# Side-chain changes in an antibody Fv against a HIT domain-containing protein

The target is a HIT domain-containing protein from Candidatus Woesebacteria.

Target sequence: MEECIFCQIVKGQTGTKIEKETDNLIVFRDINPQAAIHLLIVPKKHIKDLGDLEDKVWKEIKDISVIMASDRGAKGFRLIHNSGDAASIPHLQVHFLADVTPGRAQ

Starting Fv, with VH and VL each numbered sequentially: VH: QVQLVQSGAEVKKPGASVKVSCKASGYTFTDYQINWMRQAPGQGLEWMGWIDPQYNATTYADKFQGRVTFTLDTSISTAYMELSRLRSDDTAVYYCARRDMKSDSLDYWGQGTLVTVSS VL: DVVMTQSPLSLPVTLGQPASISCRSSQSLVNVYGKNNLHWYLQKPGQSPQLLIYLASNRFSGVPDRFSGSGSGTDFTLKISRVEAEDVGVYYCMQTNGVPFTFGQGTKLEIK

Backbone model:
């Protein structure tokens, strides 16, 4: 069975620089940034669907996002989750985009 | 009454490590970050980083990355700061402080721990 | 890094007279909620720092009303309306609007 790239990153197997780590999460830079600051917030557990994510981990994602925005002095930030066929990798991730303004995509 | 009580003064030789404790009381330990600062003799204050007891997450100032480690023992409401490969310019008073997560201010501080590094 | 610049660095004041301390940041300190992440501390001789003012203008619990803070963006001021002997020490501004969190150099207030 092929191991997903995010699971490899969680295990420290890729050399990826970790920007932040919590009990349940790992945070690292998106390789294809869409903003000046573009991080991926990824659960350590391999979970594909948002519906399977524990409520406590969802709260952790929200709280860590707020802390990162504050620590960065961000004027605004955007969180994006792509589920199902919208996701490029079948491991749940939340995009954190900082220093962004309102866009046309809603 | 919110209180942060730090471990006592330390004298170390260059190349050694030091571990400073910060015991919190009077509040729910896991609701607030502990931030660490230092102050060299006759100098101003320097932020070293924070640890979040709710999520066991850390941020280190780049200057200390690789030499400093923050840890916790939540069963006794205590935070620890360990600084390794000590140099003479690490001589300072080290402080822990609680971060109010709403205002981001450091509202309560420990009494400070003098660490002296001399050959 | 956000650079915090205080002036003056030394502030001799006659007892009972007003004092004013300036703090300037190299970047705006306005956060996502529109608040200024700028805080003022007093370090009395031989003591640890104590919080005076948070979010630019809010007095911390137990701080006398002769202390006030003002300003926004990059320019901030701490004022003491009538200096008392217990106000002697070093005053620091601190920003928490970007890691590393940074302090001003300090302003040493003395009674002359």
């Amino acid at each position: 069975m092929e191991e997903c790239i995010f699971c490899q990153i969680v295990k420290g197997q890729t050399g990826t620089k970790i920007e932040k780590e919590t009990d349940n999460l790992i945070v690292f830079r998106d390789i294809n940034p869409q903003a000046a600051i573009h991080l991926l917030i990824v659960p350590k557990k391999h979970i594909k669907d948002l519906g399977d994510l524990e409520d406590k981990v969802w709260k952790e994602i929200k709280d860590i996002s707020v802390i990162m925005a504050s620590d960065r002095g961000a004027k605004g930030f955007r969180l994006i989750h792509n589920s199902g066929d919208a996701a490029s990798i079948p491991h749940l991730q939340v995009h954190f985009l900082a220093d962004v303004t309102p866009g046309r995509a809603q | 009454q919110v209180q942060l009580v730090q471990s006592g003064a330390e004298v170390k030789k260059p190349g050694a490590s030091v571990k400073v404790s910060c015991k919190a009381s009077g509040y729910t330990f896991t609701d607030y970050q502990i931030n660490w600062m230092r102050q060299a003799p006759g100098q101003g204050l320097e932020w070293m980083g924070w640890i979040d007891p709710q999520y066991n997450a850390t941020t280190y100032a780049d200057k200390f990355q690789g030499r400093v480690t923050f840890t916790l023992d939540t069963s006794i409401s205590t935070a620890y700061m360990e600084l390794s490969r000590l140099r003479s310019d690490d001589t300072a008073v080290y402080y822990c402080a609680r971060r109010d997560m709403k205002s981001d201010s450091l509202d309560y501080w420990g009494q400070g721990t003098l660490v002296t590094v001399s050959s | 890094d956000v650079v915090m610049t205080q002036s003056p660095l030394s502030l001799p004041v006659t007892l009972g007279q007003p004092a004013s301390i300036s703090c300037r940041s190299s970047q705006s300190l306005v956060n996502v909620y529109g608040k200024n992440n700028l805080h003022w501390y007093l370090q009395k001789p031989g003591q640890s720092p104590q919080l005076l003012i948070y979010l630019a203008s809010n007095r911390f619990s137990g701080v006398p009303d002769r202390f006030s803070g003002s300003g926004s963006g990059t320019d901030f001021t701490l004022k003491i309306s009538r200096v008392e002997a217990e106000d002697v020490g070093v005053y620091y501004c601190m920003q928490t609007n970007g890691v590393p969190f940074t302090f001003g150099q300090g302003t040493k207030l003395e009674i002359k």

All structures and binding outcomes here come from prediction, and none has been measured.

## CDR-H2 and the VL loops

Is the Fv a worse binder after VH D52→Y and VL N31→H than the starting design is? No, it is predicted to bind better, and this variant becomes the working design. In CDR-H2, VH D52 only grazes target I67, whereas the tyrosine rests against it, a natural pairing of an aromatic ring with a hydrophobic helix residue. In CDR-L1, VL N31 brushes target A74, whereas the histidine lies against target S70 and hydrogen-bonds to it. Either change could help, and this step cannot divide the credit.

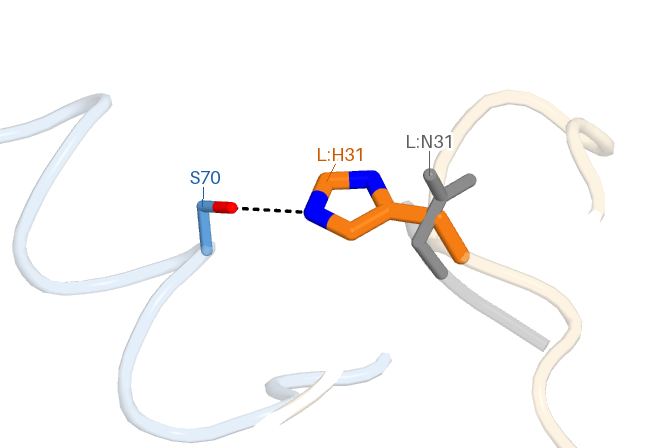
VL N31→H beside target S70, with the old side chain in gray, the new one in orange and the target in blue. Throughout, dashed lines are the polar contacts of just the one model drawn; the text counts only contacts that most of the models share.

Do VL V32→E and VL N37→F together leave binding unchanged? No, predicted binding drops steeply, and the working design stays as it is. Beforehand, VL V32 sits against target K75, while VL N37 has no stable contact. The variant cannot be placed on the target with confidence, so its contacts offer no explanation. Glutamate might seem a good partner for lysine, but its effect cannot be separated from that of a bulky phenylalanine elsewhere in CDR-L1.

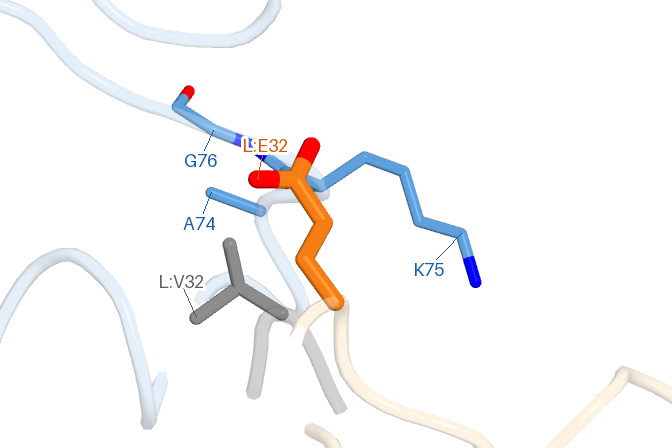
VL V32→E near target A74, K75 and G76, with the variant overlaid on the earlier design's pose.

Could VH Y55→R weaken the interaction with the target? Yes, it is predicted to weaken it greatly, and the change is dropped. This CDR-H2 tyrosine nestles against target T22, E60, D63 and I64, hydrogen-bonds to target K59 and D63, and shares a backbone hydrogen bond with target D23. With arginine, no reliable binding pose emerges. Despite the acidic residues nearby, a flexible positive side chain apparently cannot stand in for a flat ring tipped with a hydroxyl.

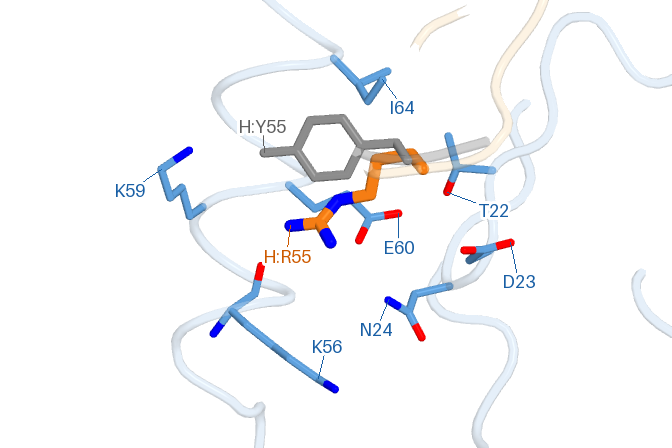
VH Y55→R overlaid on the earlier design's pose, among target residues including T22, D23, K59, E60 and I64.

Is VL Y33→G likely to make the Fv stickier toward the target? No, predicted binding is about the same, and the tyrosine stays. Its ring in CDR-L1 only skims target F77, and glycine makes no lasting contact. The hydrogen bond from VL H31 to target S70 also disappears, which suggests that neither the ring nor that bond contributes much.

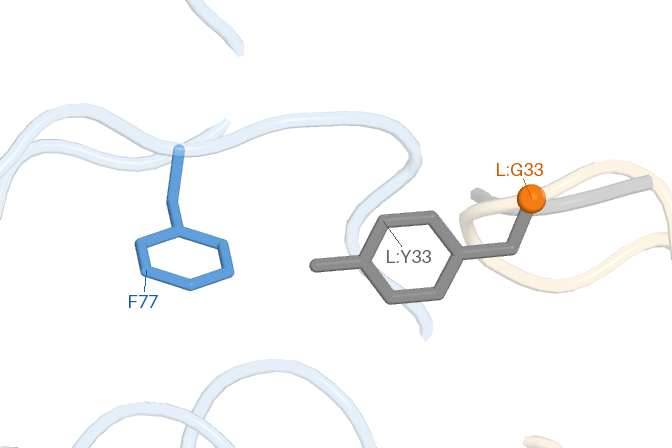
VL Y33→G beside target F77.

Might the VL V99→H variant be expected to bind more poorly? Yes, poorer binding is expected, so valine is retained. In CDR-L3, VL V99 presses against target D71, and their backbones share a hydrogen bond. Histidine keeps both contacts and adds another hydrogen bond to the same aspartate, so the contacts do not explain the loss. The larger, more polar ring may simply fit less comfortably.

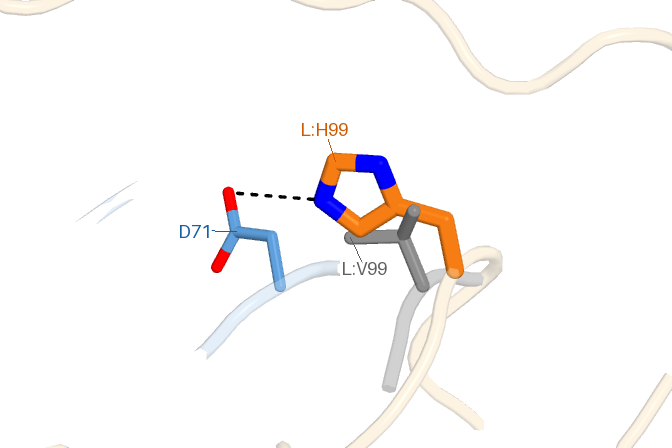
VL V99→H beside target D71.

How does the pair VL H31→A and VL Y33→V look for binding? Unremarkable, with predicted binding about the same, and neither change is kept. VL A31 gives up the histidine's contacts with target S70 and lies against target G73. VL V33 trades a faint touch on target F77 for close contact with target V66 and S70. Meanwhile, VL V32 gains a backbone hydrogen bond with target A74, and VH M101 comes away from target I67. Gains and losses plausibly cancel, with the new valine taking over at target S70.

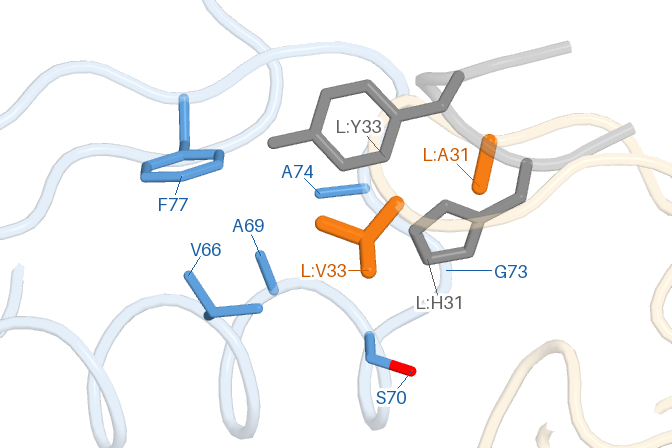
VL H31→A and VL Y33→V near target V66, S70, G73 and F77, with the old binder overlaid on the new pose.

Is the Fv a worse binder after VL G98→R than the working design is? No, it is predicted to bind better, and the change is carried forward. The CDR-L3 glycine makes only glancing contact with target S70, D71 and G73, while arginine lies against target R72 at the end of the helix. Two arginines offer no charge attraction, so the gain may come from added contact surface, or from a loop that is less floppy without glycine.

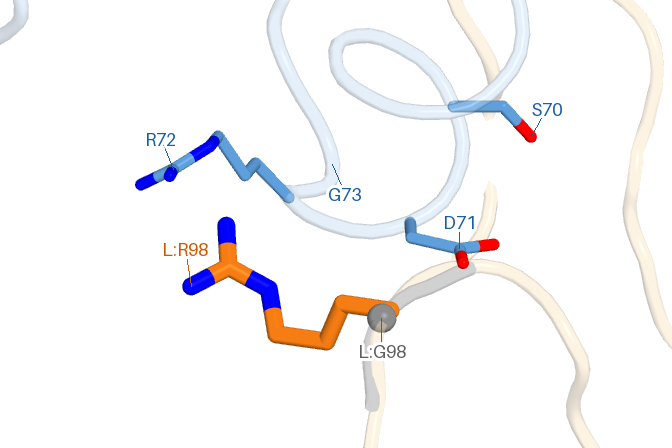
VL G98→R with target S70, D71, R72 and G73.

## The VH side, facing target K20 and the helix

Does VH T59→Y leave binding unchanged? No, predicted binding goes down, and threonine stays. In CDR-H2, VH T59 hydrogen-bonds to K20 on a target strand. Tyrosine hardly engages that lysine, and the neighboring bond from the VH T58 backbone to target K20 is lost too. The ring probably carries its hydroxyl too far out to replace that of threonine.

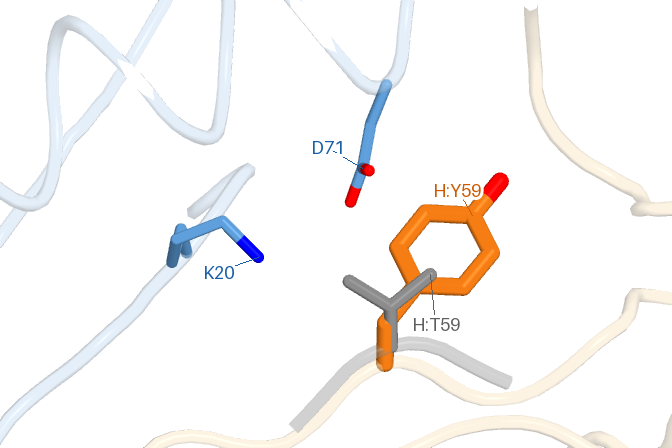
VH T59→Y with target K20 and D71.

Could VH Y55→F weaken the interaction? Yes, the prediction is for far weaker binding, and the working design keeps its tyrosine. Phenylalanine preserves the ring that sits among target T22, E60, D63 and I64, but lacks the hydroxyl that can bond to target K59 and D63. That points to the hydroxyl as important, although this variant yields no trustworthy pose in which to check the contacts.

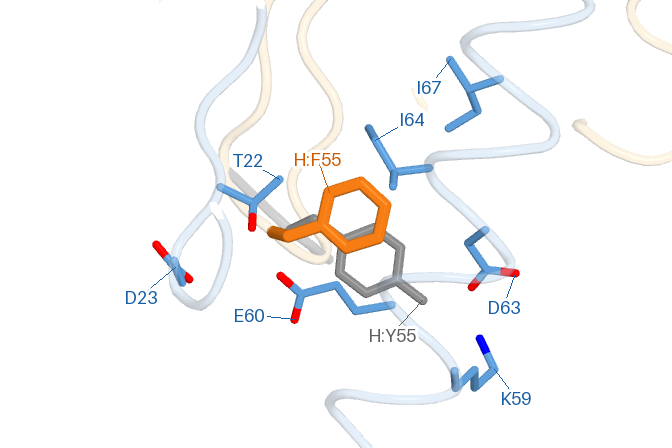
VH Y55→F among target T22, D23, K59, E60, D63, I64 and I67.

Is VH Q33→L likely to make the Fv stickier? Yes, it is predicted to be stickier, and leucine joins the working design. The CDR-H1 glutamine just reaches target I67, and leucine has no consistent target contact at all. The difference appears at VH Y52, which now rests against target D63 and I64 as well as I67. The benefit therefore seems indirect, perhaps because a hydrophobic neighbor helps seat the tyrosine on the helix.

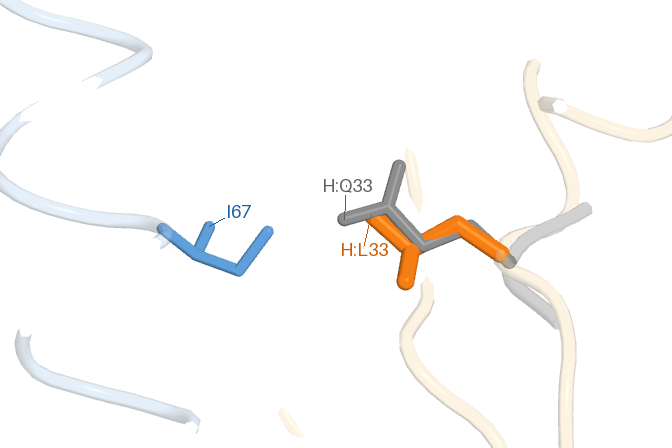
VH Q33→L near target I67.

Might the VH T59→W variant be expected to bind more poorly? Yes, weaker binding is expected, and the change is set aside. The threonine's hydrogen bond to target K20 gives way to a marginal contact between tryptophan and that lysine. As with tyrosine, a large aromatic side chain seems unable to put a hydrogen-bond acceptor where the lysine can use it.

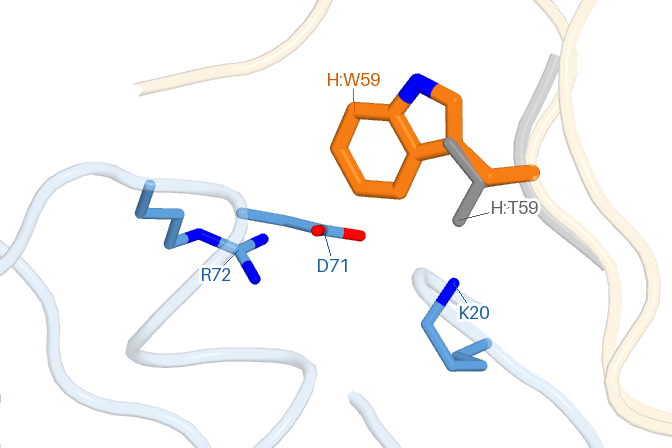
VH T59→W with target K20, D71 and R72.

How does VH T59→Q look for binding? Much the same in the prediction, so threonine remains. Glutamine preserves the hydrogen bond to target K20, presumably through its amide oxygen. Taken with the two aromatic variants, this suggests that the position tolerates a longer side chain provided it still bonds to the lysine.

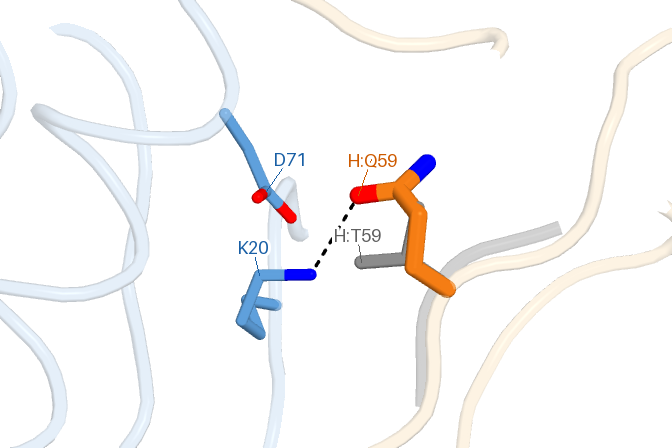
VH T59→Q with target K20 and D71.

## CDR-L1 and the end of the target helix

Is the Fv a worse binder after VL H31→N than the working design is? Yes, it is predicted to bind worse, and histidine stays. Restoring the starting asparagine removes both the close contact and the hydrogen bond with target S70, leaving a light touch on target K75. This isolates one change from the first step and supports a contribution from histidine. Since the hydrogen bond was lost without penalty in the VL Y33→G variant, covering target S70 may matter more than bonding to it.

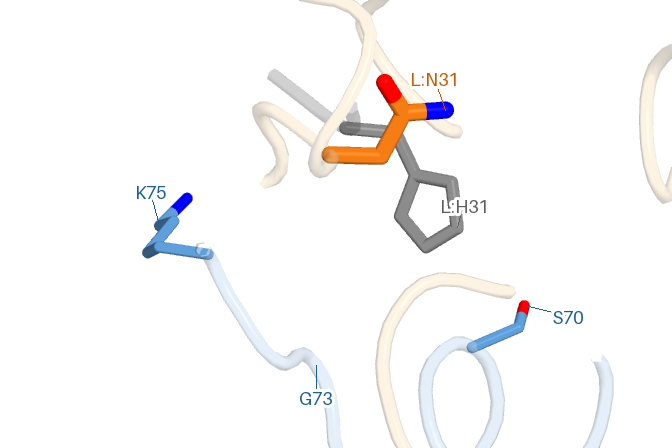
VL H31→N with target S70, G73 and K75.

Does VL V32→F leave binding unchanged? Yes, predicted binding is essentially unchanged, and the change is not adopted. In the current working design, valine only brushes target A74 and K75. Phenylalanine spreads across target A69, A74, K75, G76 and F77, and VH A57 gains contact with target T22. The contacts do not explain why this brings no benefit, and they show that a broader footprint need not improve a design.

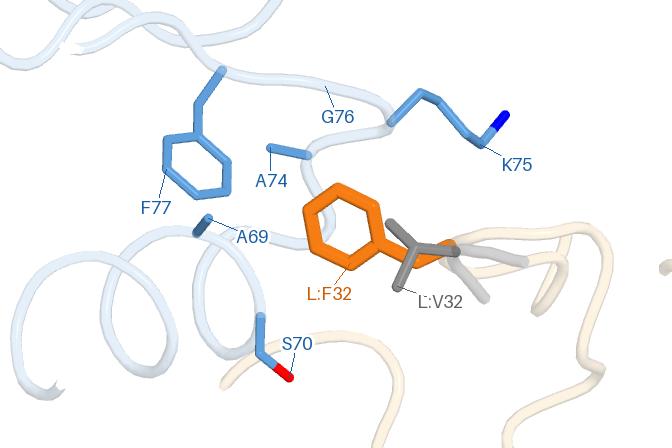
VL V32→F with target A69, S70, A74, K75, G76 and F77.

## The aromatic residues of CDR-H2

Could VH W50→F weaken the interaction? Yes, a large loss is predicted, and tryptophan is retained. Both side chains lie against target I67 and D71, but only tryptophan has a ring NH to donate a hydrogen bond to the aspartate. Losing that bond is the likeliest cause, though the smaller ring may also fill the space less well.

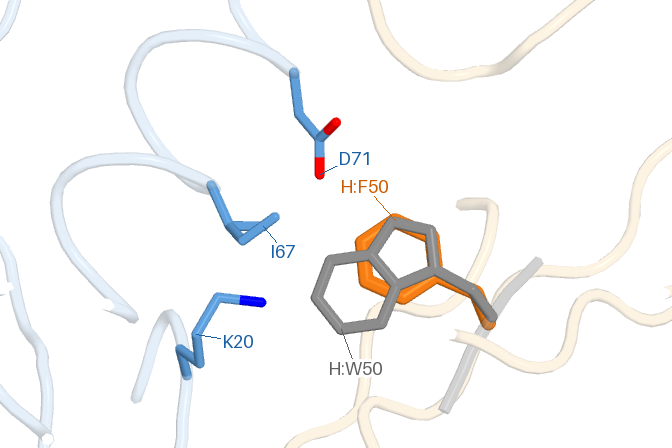
VH W50→F with target K20, I67 and D71.

Is VH Y55→F likely to make the Fv stickier now that VH L33 is present? No, it is again predicted to be far less sticky, and tyrosine stays. This time there is a pose to inspect. The ring still meets target T22, E60, D63 and I64, and the backbone bond to target D23 survives, but the hydrogen bonds to target K59 and D63 are gone. VH Y52 also loses its hold on target D63 and I64.

A new hydrogen bond from VH Q54 to target K59 and renewed contact between VL R98 and target R72 do not make up the difference. The hydroxyl appears to anchor this part of the interface.

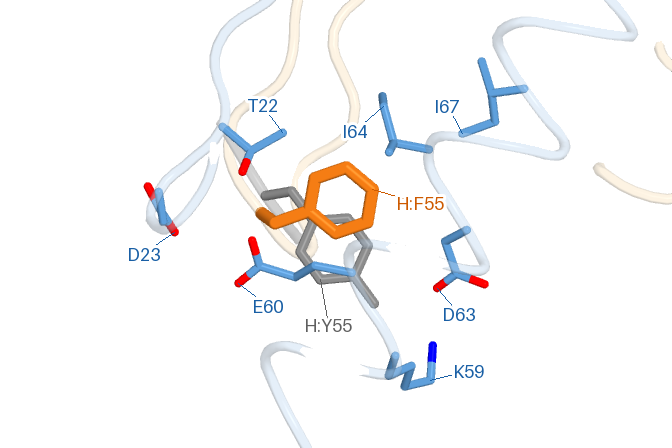
VH Y55→F with target residues including T22, K59, E60, D63 and I64.

## The VL loops along target R72 to K75

Might the VL V30→Q variant be expected to bind more poorly? No, similar binding is expected, and the working design keeps valine. Both residues hydrogen-bond to target K75 through the CDR-L1 backbone. That probably explains why a small hydrophobic side chain and a longer polar one serve about equally well.

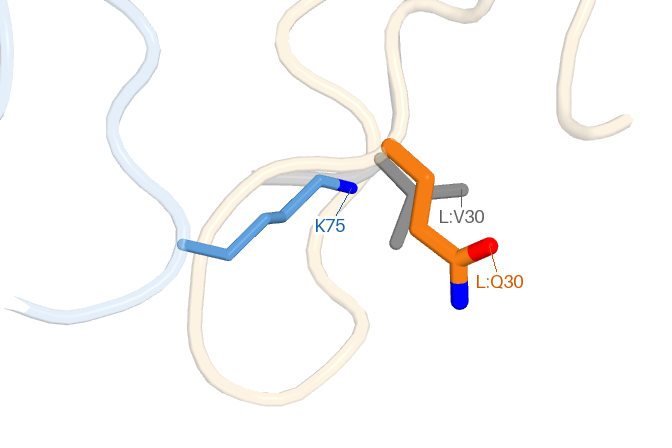
VL V30→Q beside target K75.

How does VL R98→N look for binding? Neutral, with little predicted difference, so arginine stays. In the current working design, it makes only slight contact with target D71, R72 and G73, while asparagine hydrogen-bonds to the backbone of target R72. Positive charge thus seems unnecessary here. The earlier gain may reflect having a side chain that can reach target R72, or simply replacing glycine.

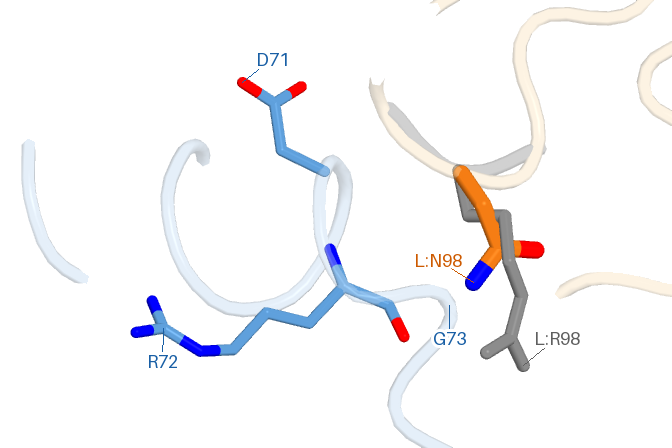
VL R98→N with target D71, R72 and G73.

## The interface as a whole

The best design of the series carries VH Q33→L, VH D52→Y, VL N31→H and VL G98→R. It is predicted to bind far better than the starting design, and its interface is modelled with confidence.

Its sequence: VH: QVQLVQSGAEVKKPGASVKVSCKASGYTFTDYLINWMRQAPGQGLEWMGWIYPQYNATTYADKFQGRVTFTLDTSISTAYMELSRLRSDDTAVYYCARRDMKSDSLDYWGQGTLVTVSS VL: DVVMTQSPLSLPVTLGQPASISCRSSQSLVHVYGKNNLHWYLQKPGQSPQLLIYLASNRFSGVPDRFSGSGSGTDFTLKISRVEAEDVGVYYCMQTNRVPFTFGQGTKLEIK

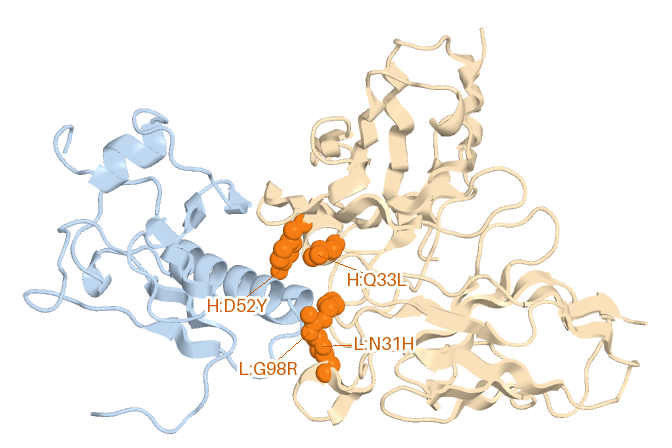
The whole final complex, with the target in pale blue, the binder in pale orange and the side chains that differ from the start as orange spheres.

Above all, the predictions favor CDR-H2 aromatics that both cover the target helix and hydrogen-bond to it: tryptophan at VH 50 for target I67 and D71, and tyrosine at VH 55 for target K59 and D63. Tyrosine at VH 52 extends the covered surface, apparently helped by leucine at VH 33. At VH 59, they favor a polar side chain that bonds to target K20, such as threonine or glutamine. In CDR-H3, VH R99 forms a salt bridge with target D71 and VH M101 rests on target I67, though no step changes either.

On the VL side, the predictions favor covering target S70, as VL H31 does, along with a compact valine at VL 99 and arginine or asparagine in place of glycine at VL 98. The backbones of VL V30 and VL N97 hold target K75 and G73, respectively. VL 30, 32 and 33 each tolerate some variation without predicted gain.

The changes to avoid, by these predictions, are phenylalanine at VH 50, phenylalanine or arginine at VH 55, bulky aromatics at VH 59, asparagine at VL 31, histidine at VL 99, and the combination of VL V32→E with VL N37→F.